The binder covered a surface of the HicB-like antitoxin domain-containing protein made up of an exposed strand edge, a helix with a largely hydrophobic face, and the polar loops nearby.

Target sequence: MPVKYELIIYWSESDQAFIVEVPELPGCMADGQTYVEAVTNAEIIIREWIETAQELGRDIPTPKGRLIYA

The starting design was a 91-residue minibinder: SEAEREREREELRRRIEELEREIRRLPGVSLKVEKEPRRAKFEIVFRDKDGEKRSAIRIISFSSGIGGYTPLESQARYLQEALEEIEEAQR

The two are predicted to dock like this:
Amino acid sequence: MPVKYELIIYWSESDQAFIVEVPELPGCMADGQTYVEAVTNAEIIIREWIETAQELGRDIPTPKGRLIYA
Amino acid sequence: SEAEREREREELRRRIEELEREIRRLPGVSLKVEKEPRRAKFEIVFRDKDGEKRSAIRIISFSSGIGGYTPLESQARYLQEALEEIEEAQR
Repeated sequence: MPVKYELIIYWSESDQAFIVEVPELPGCMADGQTYVEAVTNAEIIIREWIETAQELGRDIPTPKGRLIYA
Repeated sequence: SEAEREREREELRRRIEELEREIRRLPGVSLKVEKEPRRAKFEIVFRDKDGEKRSAIRIISFSSGIGGYTPLESQARYLQEALEEIEEAQR
């Protein structure tokens, strides 16, 4: 099943890569040398984050669509 | 320059190791680190000020660049955030 969390993608000069962050899943990050590679890696890491959270008995955040920042 | 980039990477590696040590020194904290060729997972379990078990999960994937590049700045930032989360929960 596809994951539906908001992704933030930007180029990092320090890491020399596109970074994908998942604000709704704290600590979930992926990178890649292209936008597509970074997003593909993010999908893999999101599933791993969820599996780890389940092992630890942690609630899984429900995706909220476009996030609004105060 | 290449030398400046290598110094910056070395400093970030040292900062990451220091953060791992700082997190492990916190009371009631267990840090499990799994590093694979293309990802790093930092699994942190801790107790807050009320003794409740909580977790801070940090999973960072990285693509292999030429020379095995790793997103060290992002790793350091995510570990710093975990340290702050635990400290706040224990305050």

The binder's third strand paired with the target backbone at Gly27 and Met29, its second strand lay against the target helix, and its second helix reached the loop around target Asp15. All structures and mutation effects here were inferred from computer predictions, not measured. Mutations were always in the binder, and each mutant was compared with the template, meaning the best design so far.

The first mutation was Arg77Gly, in the second helix, where the arginine had hydrogen-bonded to target Tyr10 and formed a salt bridge with Glu21. With Arg77Gly, predicted binding came out weaker than for the template. Glycine made no steady target contact. Losing both polar links probably hurt, and glycine may also have loosened the helix.

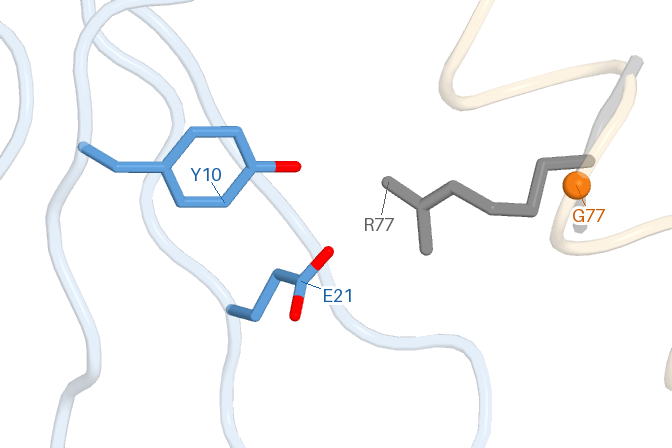
Arg77Gly beside target Tyr10 and Glu21, with the old side chain gray, the new one orange and target residues blue. Dashes in these pictures mark polar contacts in a single prediction; the text counts only contacts that most of the models share.

Val45Met changed a second-strand residue that only grazed target Leu56. Note that it was expected to leave the complex about as stable as before. Methionine found no lasting partner on the target, so its extra length apparently had little to offer here.

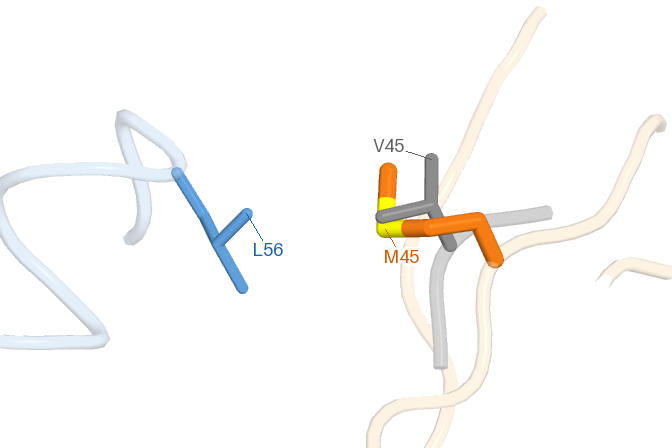
Val45Met next to target Leu56.

The next mutant combined Ile57Val and Glu73Asp. Ile57, on the third strand, had rested against target Trp49, Thr52, Ala53, Leu56 and Arg58, while Glu73, in the second helix, had hydrogen-bonded to target Ser14 and, through its backbone, Asp15. Incorporating both was predicted to leave affinity roughly unaltered. Valine reached only Thr52, and aspartate lost the Ser14 hydrogen bond. A new backbone bond from binder Phe62 to target Asp31 may have compensated, but the two mutations' effects could not be separated.

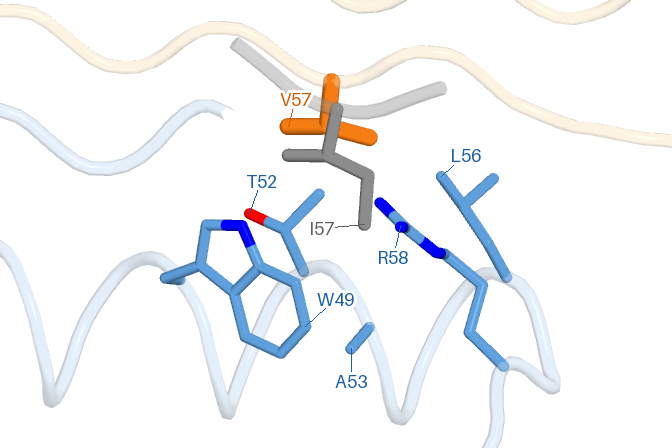
Ile57Val with target Trp49, Thr52, Ala53, Leu56 and Arg58.

Ser63Asn altered a loop residue whose backbone and side chain had both hydrogen-bonded to target Asp31. If I had to sum up the prediction in a word, it'd be neutral. Asparagine leaned on target Gln33 instead, while binder Ser61 picked up a bond to Asp31, perhaps covering the loss.

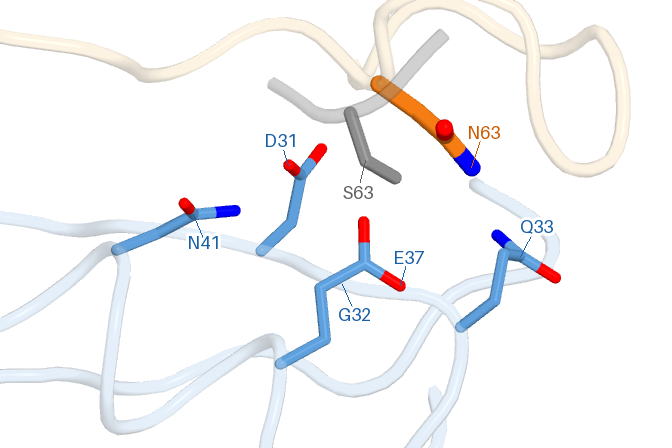
Ser63Asn among target Asp31, Gln33, Glu37 and Asn41.

Ile59Asn came in the paired strand, where isoleucine had bonded backbone to backbone with target Gly27 and Met29 and nestled against Ile45, Glu48 and Trp49. With this mutation, modelled binding came out weaker than the template's. The pairing survived, but the side chain touched only Ile45. A polar amide was probably a poor match for this greasy patch.

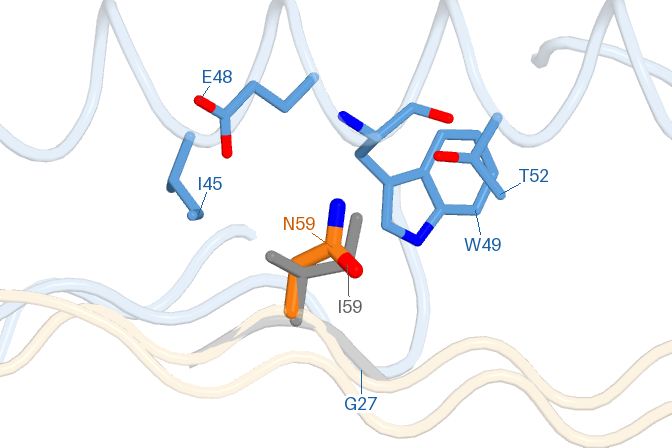
Ile59Asn facing target Ile45, Glu48 and Trp49.

Phe62Ser replaced a loop phenylalanine that had scarcely reached target Asp31. This one was expected to strengthen the complex, and it became the template. Serine hydrogen-bonded to Asp31, and neighbouring binder Ser63 gained a bond to target Glu37. A small hydroxyl likely suited this acidic spot better than an aromatic ring.

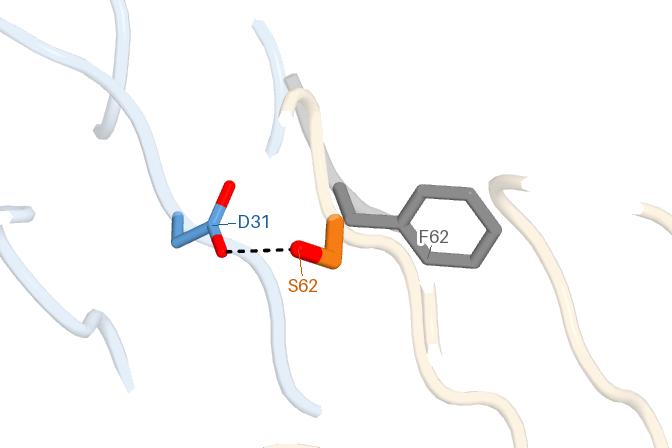
Phe62Ser beside target Asp31.

Ile57Glu changed the isoleucine lying across target Trp49, Thr52, Ala53, Leu56 and Arg58. Incorporating it was predicted to reduce affinity sharply. The binder could not be placed reliably, so there were no new contacts to interpret. My guess is that pressing a charge against a mostly hydrophobic face cost too much.

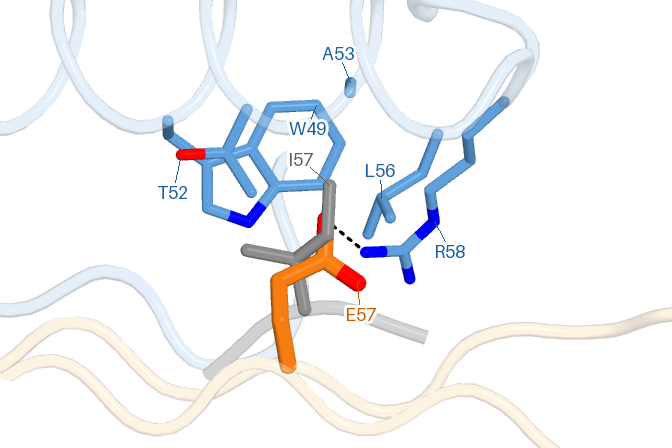
Ile57Glu with target Trp49, Thr52, Ala53, Leu56 and Arg58.

Glu43Ile and Ile59Leu came together. Glu43, on the second strand, had touched target Thr52, and Ile59 had sat against target Ile45, Glu48 and Trp49. In a word, the prediction was better, and both were carried forward. Ile43 reached target Leu56 as well as Thr52, while Leu59 kept its predecessor's partners and backbone bonds. More hydrophobic cover for the target helix seemed a plausible reason, though neither mutation was tested alone.

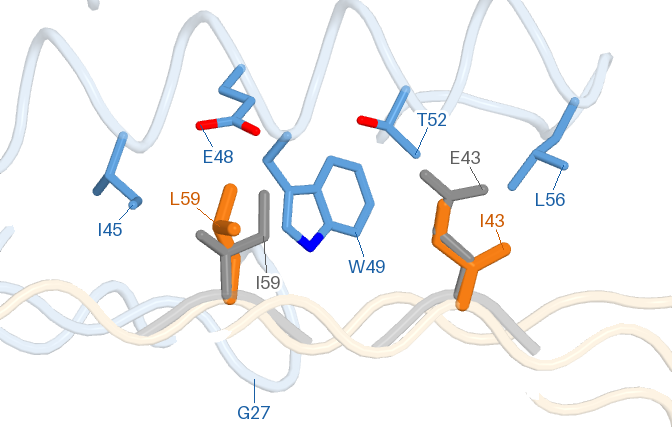
Glu43Ile and Ile59Leu against target Ile45, Glu48, Trp49, Thr52 and Leu56.

Ser63Gly was paired with Tyr78Leu. The loop serine had hydrogen-bonded to target Asp31 and Glu37, and the second-helix tyrosine had covered target Gly27 and Met29. With both changes, computed binding came out weaker than for the template. Glycine kept only the backbone bond to Asp31, while leucine still touched both of the tyrosine's partners. The missing serine hydroxyl, a floppier loop or the loss of the ring could each have contributed.

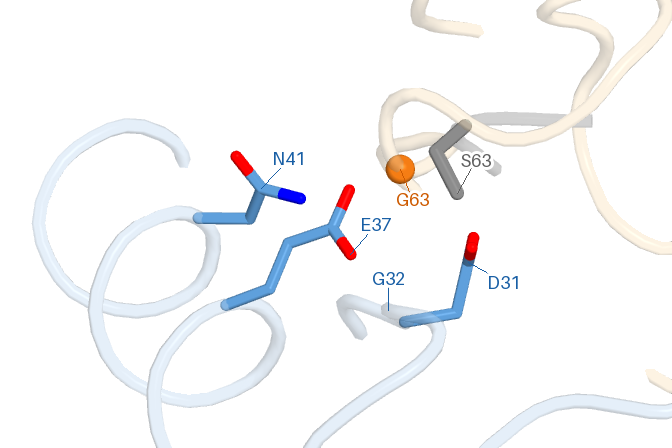
Ser63Gly near target Asp31, Gly32, Glu37 and Asn41.

Tyr69Asn changed a second-helix residue that had leaned on target Ser14 and bonded through its backbone to Asp15. Note that it was expected to weaken the complex greatly. Asparagine held no steady contact with the target. Since even the backbone bond went, the ring may have helped position this end of the helix.

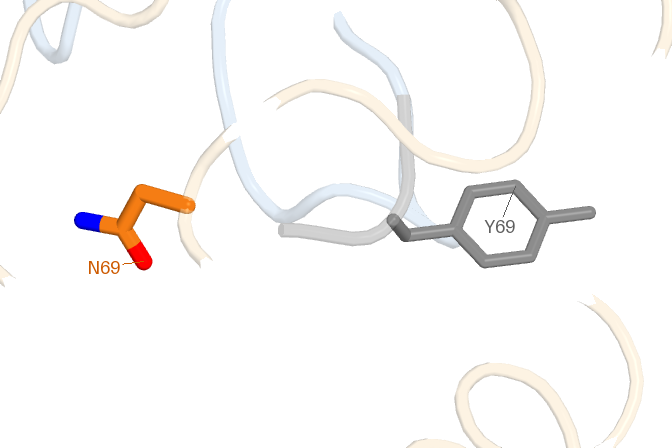
Tyr69Asn, with the old binder laid onto the new pose and no target residue close enough to draw.

Arg58Ile replaced a third-strand arginine that had rested on target Gly27. Incorporating it was predicted to boost affinity, and this mutant became the template. Isoleucine only brushed Gly27, and no contacts were gained, so the interface did not explain the result. Possibly the beta-branched side chain, a type that favors strands, steadied the pairing segment.

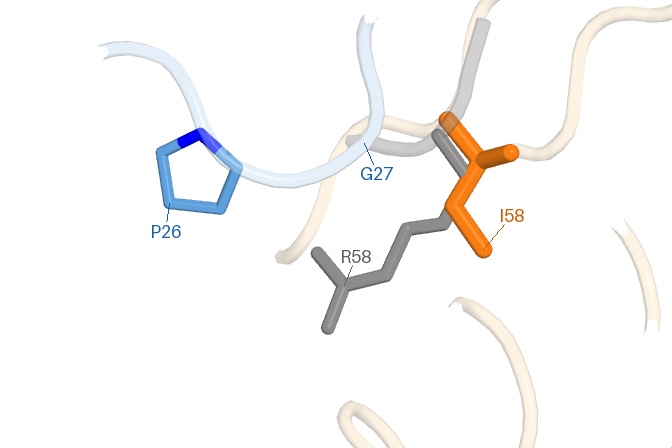
Arg58Ile beside target Pro26 and Gly27.

Ile57Glu was then made in this template, where the isoleucine touched target Trp49, Thr52, Ala53 and Leu56. My one-word summary of the prediction would be worse, and by a wide margin. Glutamate lost Leu56 but kept the others, bonded to the Ala53 backbone and formed a salt bridge with target Arg58. Those links probably could not repay the cost of partly burying a carboxylate. Binder Tyr69 and Thr70 also lost their bonds to target Asp15.

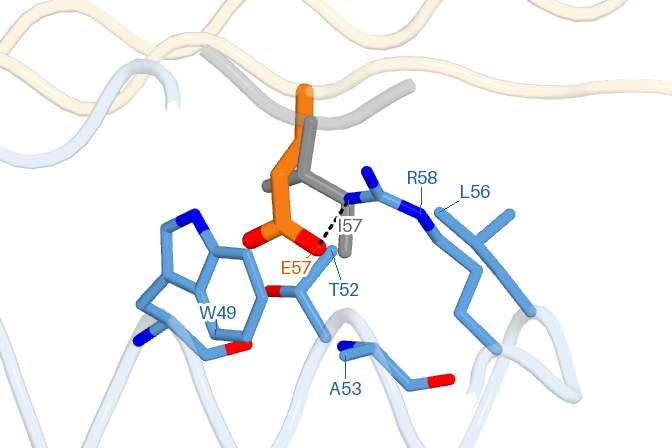
Ile57Glu amid target Trp49, Thr52, Ala53, Leu56 and Arg58.

Pro71Trp changed a second-helix proline that had touched target Met29. With tryptophan there, predicted binding came out about equal to the template's. The new residue hydrogen-bonded to target Asp15 and spread over Ile19, Met29, Ala30 and Asp31. However, binder Ser61 lost its Ala30 contact and its backbone bond to Asp31, so the added surface may have come at the expense of strand pairing.

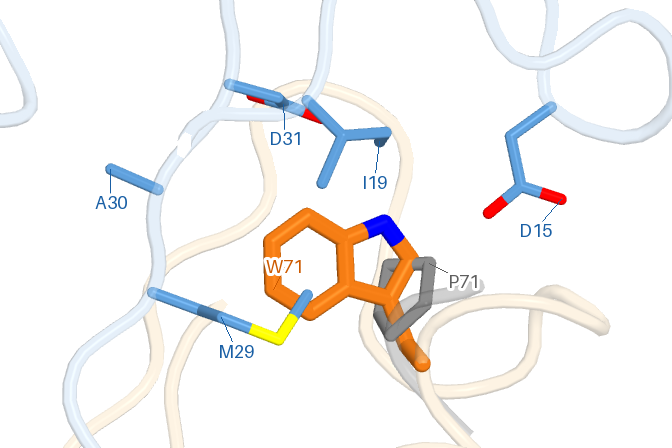
Pro71Trp with target Asp15, Ile19, Met29, Ala30 and Asp31.

Ser61Met sat at the end of the third strand, where serine had paired with the backbone of target Met29 and Asp31 and touched Ala30. It was expected to weaken the complex. Methionine kept the pairing but reached target Asn41, Ile44 and Ile45 instead of Ala30, and binder Ser63 lost a bond to Asp31. The bulkier side chain may have nudged the adjoining loop.

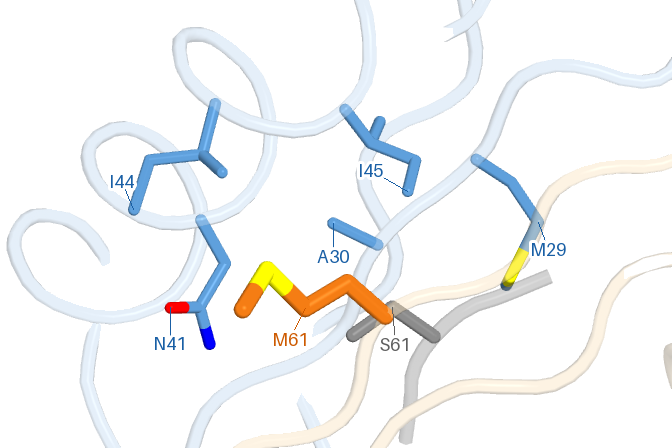
Ser61Met among target Met29, Ala30, Asn41, Ile44 and Ile45.

Lys41His replaced a second-strand lysine that had formed a salt bridge with target Glu48 and both touched and hydrogen-bonded to Thr52. Incorporating it was predicted to cut affinity substantially. Histidine managed only a hydrogen bond to Glu48. Being shorter and mostly uncharged, it presumably could not serve both partners as lysine had.

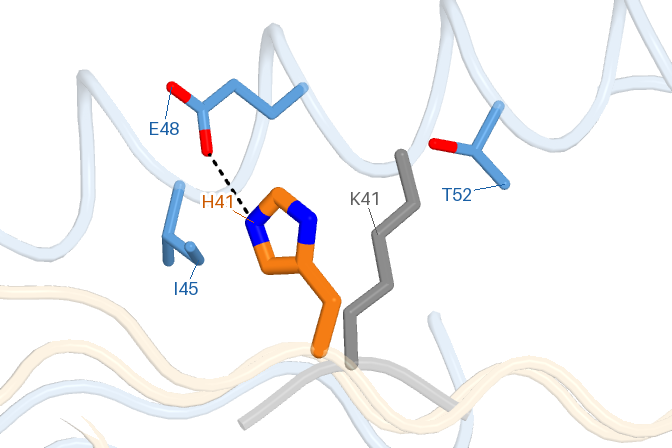
Lys41His facing target Ile45, Glu48 and Thr52.

Thr70Tyr altered a second-helix threonine that had hydrogen-bonded to target Ser12 and Asp15 while tucked against Ile19 and Met29. Summed up briefly, the prediction was much worse. Tyrosine made no stable target contact, and binder Tyr69 lost its backbone bond to Asp15. The ring was probably too large for a niche that fitted threonine's hydroxyl and methyl groups.

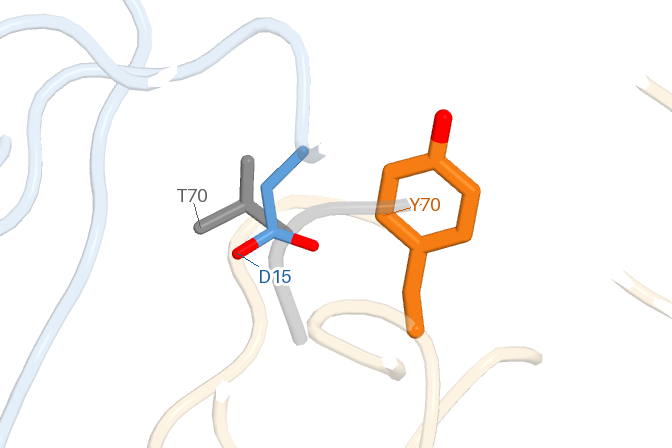
Thr70Tyr near target Asp15, with the old binder laid onto the new pose.

Val45Tyr and Leu59Val were made together. Val45 had just skimmed target Leu56, and Leu59 had lain against target Glu48 and Trp49. With this pair, modelled binding came out far weaker than for the template. Tyrosine settled on Leu56, and valine kept leucine's partners while adding target Ile45, so the local contacts offered no explanation. Elsewhere, binder Ser61 and Ser62 lost bonds to target Asp31, and binder Tyr69 lost its bond to target Asp15, suggesting a shift that either mutation could have caused.

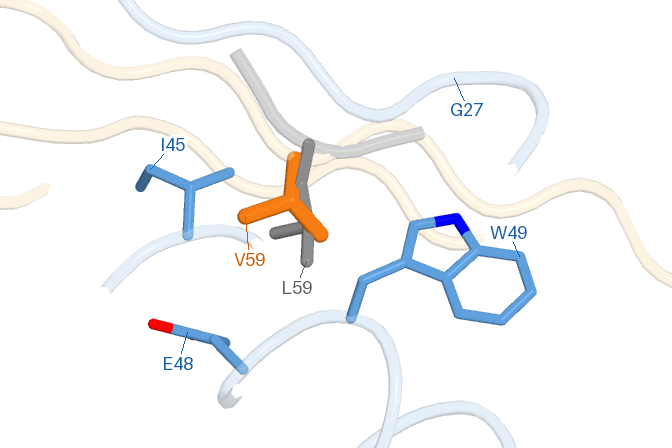
Leu59Val with target Gly27, Ile45, Glu48 and Trp49.

Ser64Asp and Ser74Asn changed a loop serine and a second-helix serine, which had made glancing contact with target Asp31 and Met29, respectively. Note that the pair was expected to leave the complex's strength essentially unchanged. Asp64 only grazed target Asp15 and Gln33, while Asn74 bonded to target Glu21 and pressed on Met29. Binder Ser63 traded a bond to target Asp31 for one to Asn41, and gains and losses may simply have balanced.

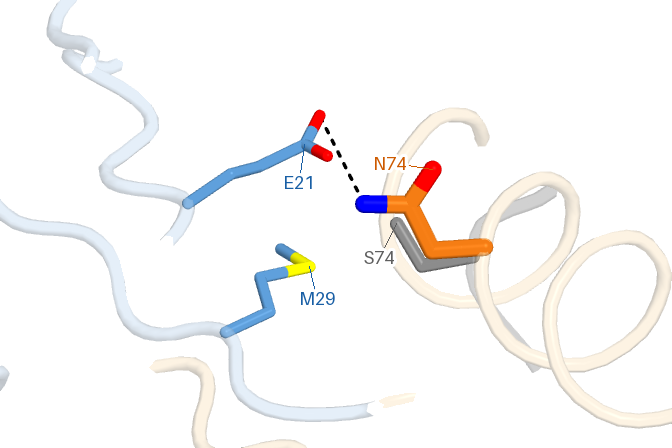
Ser74Asn beside target Glu21 and Met29.

Tyr78Asn replaced the tyrosine lying over target Gly27 and Met29. Incorporating it was predicted to lower affinity steeply. Asparagine hardly reached either residue, and binder Tyr69 and Thr70 lost their bonds to target Asp15. A large side chain here likely helped seat the whole second helix.

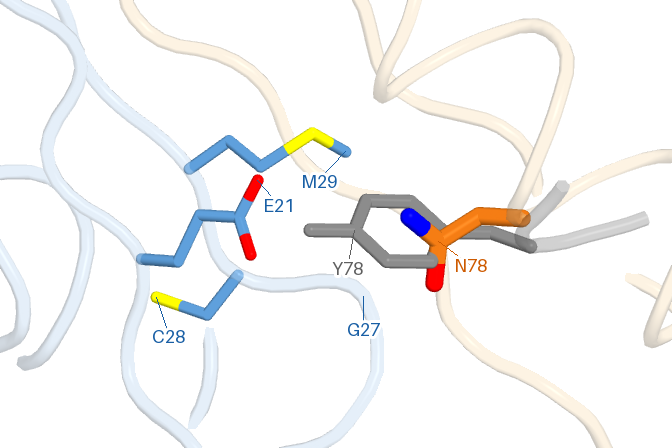
Tyr78Asn near target Glu21, Gly27, Cys28 and Met29.

The top-ranked design of the series carried Glu43Ile, Arg58Ile, Ile59Leu and Phe62Ser. It was predicted to bind far better than the starting design, with a confidently modelled interface.

Final sequence: SEAEREREREELRRRIEELEREIRRLPGVSLKVEKEPRRAKFIIVFRDKDGEKRSAIILISSSSGIGGYTPLESQARYLQEALEEIEEAQR

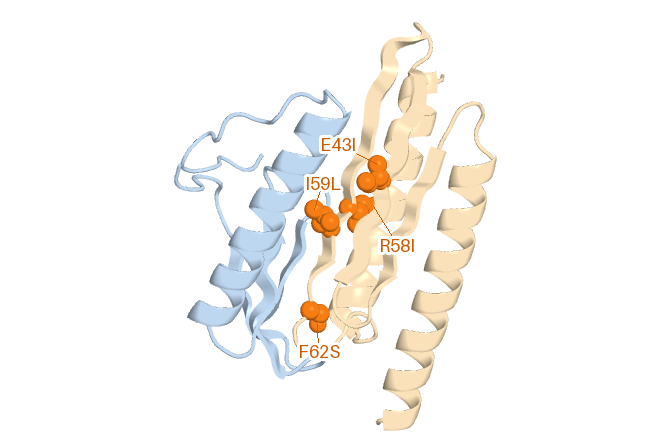
The whole final complex, with the target pale blue, the binder pale orange and the side chains that differ from the start as orange spheres.

For anyone designing against this target, the predictions favored a binder strand paired, through positions 59 and 61, with the backbone of target Gly27, Met29 and Asp31. Beside it, they favored aliphatic side chains at binder positions 43, 57 and 59 to cover target Trp49, Thr52 and Leu56, with a long, positive Lys41 reaching target Glu48. Isoleucine was preferred to arginine at 58 despite making little contact. Near target Asp31, small serines suited binder positions 61 to 63, although asparagine was tolerated at 63. In the binder's second helix, the preferred set was Tyr69 and a compact Thr70 at the target's Asp15 loop, Arg77 opposite target Glu21, and a bulky Tyr78 over target Gly27 and Met29.

The predictions argued against a negative charge at binder position 57, asparagine at 59, 69 or 78, extra bulk at 61 or 70, and giving up the salt bridges at 41 and 77. Added side-chain contacts were not enough in themselves, particularly when the hydrogen bonds to target Asp15 or Asp31 slipped as they formed.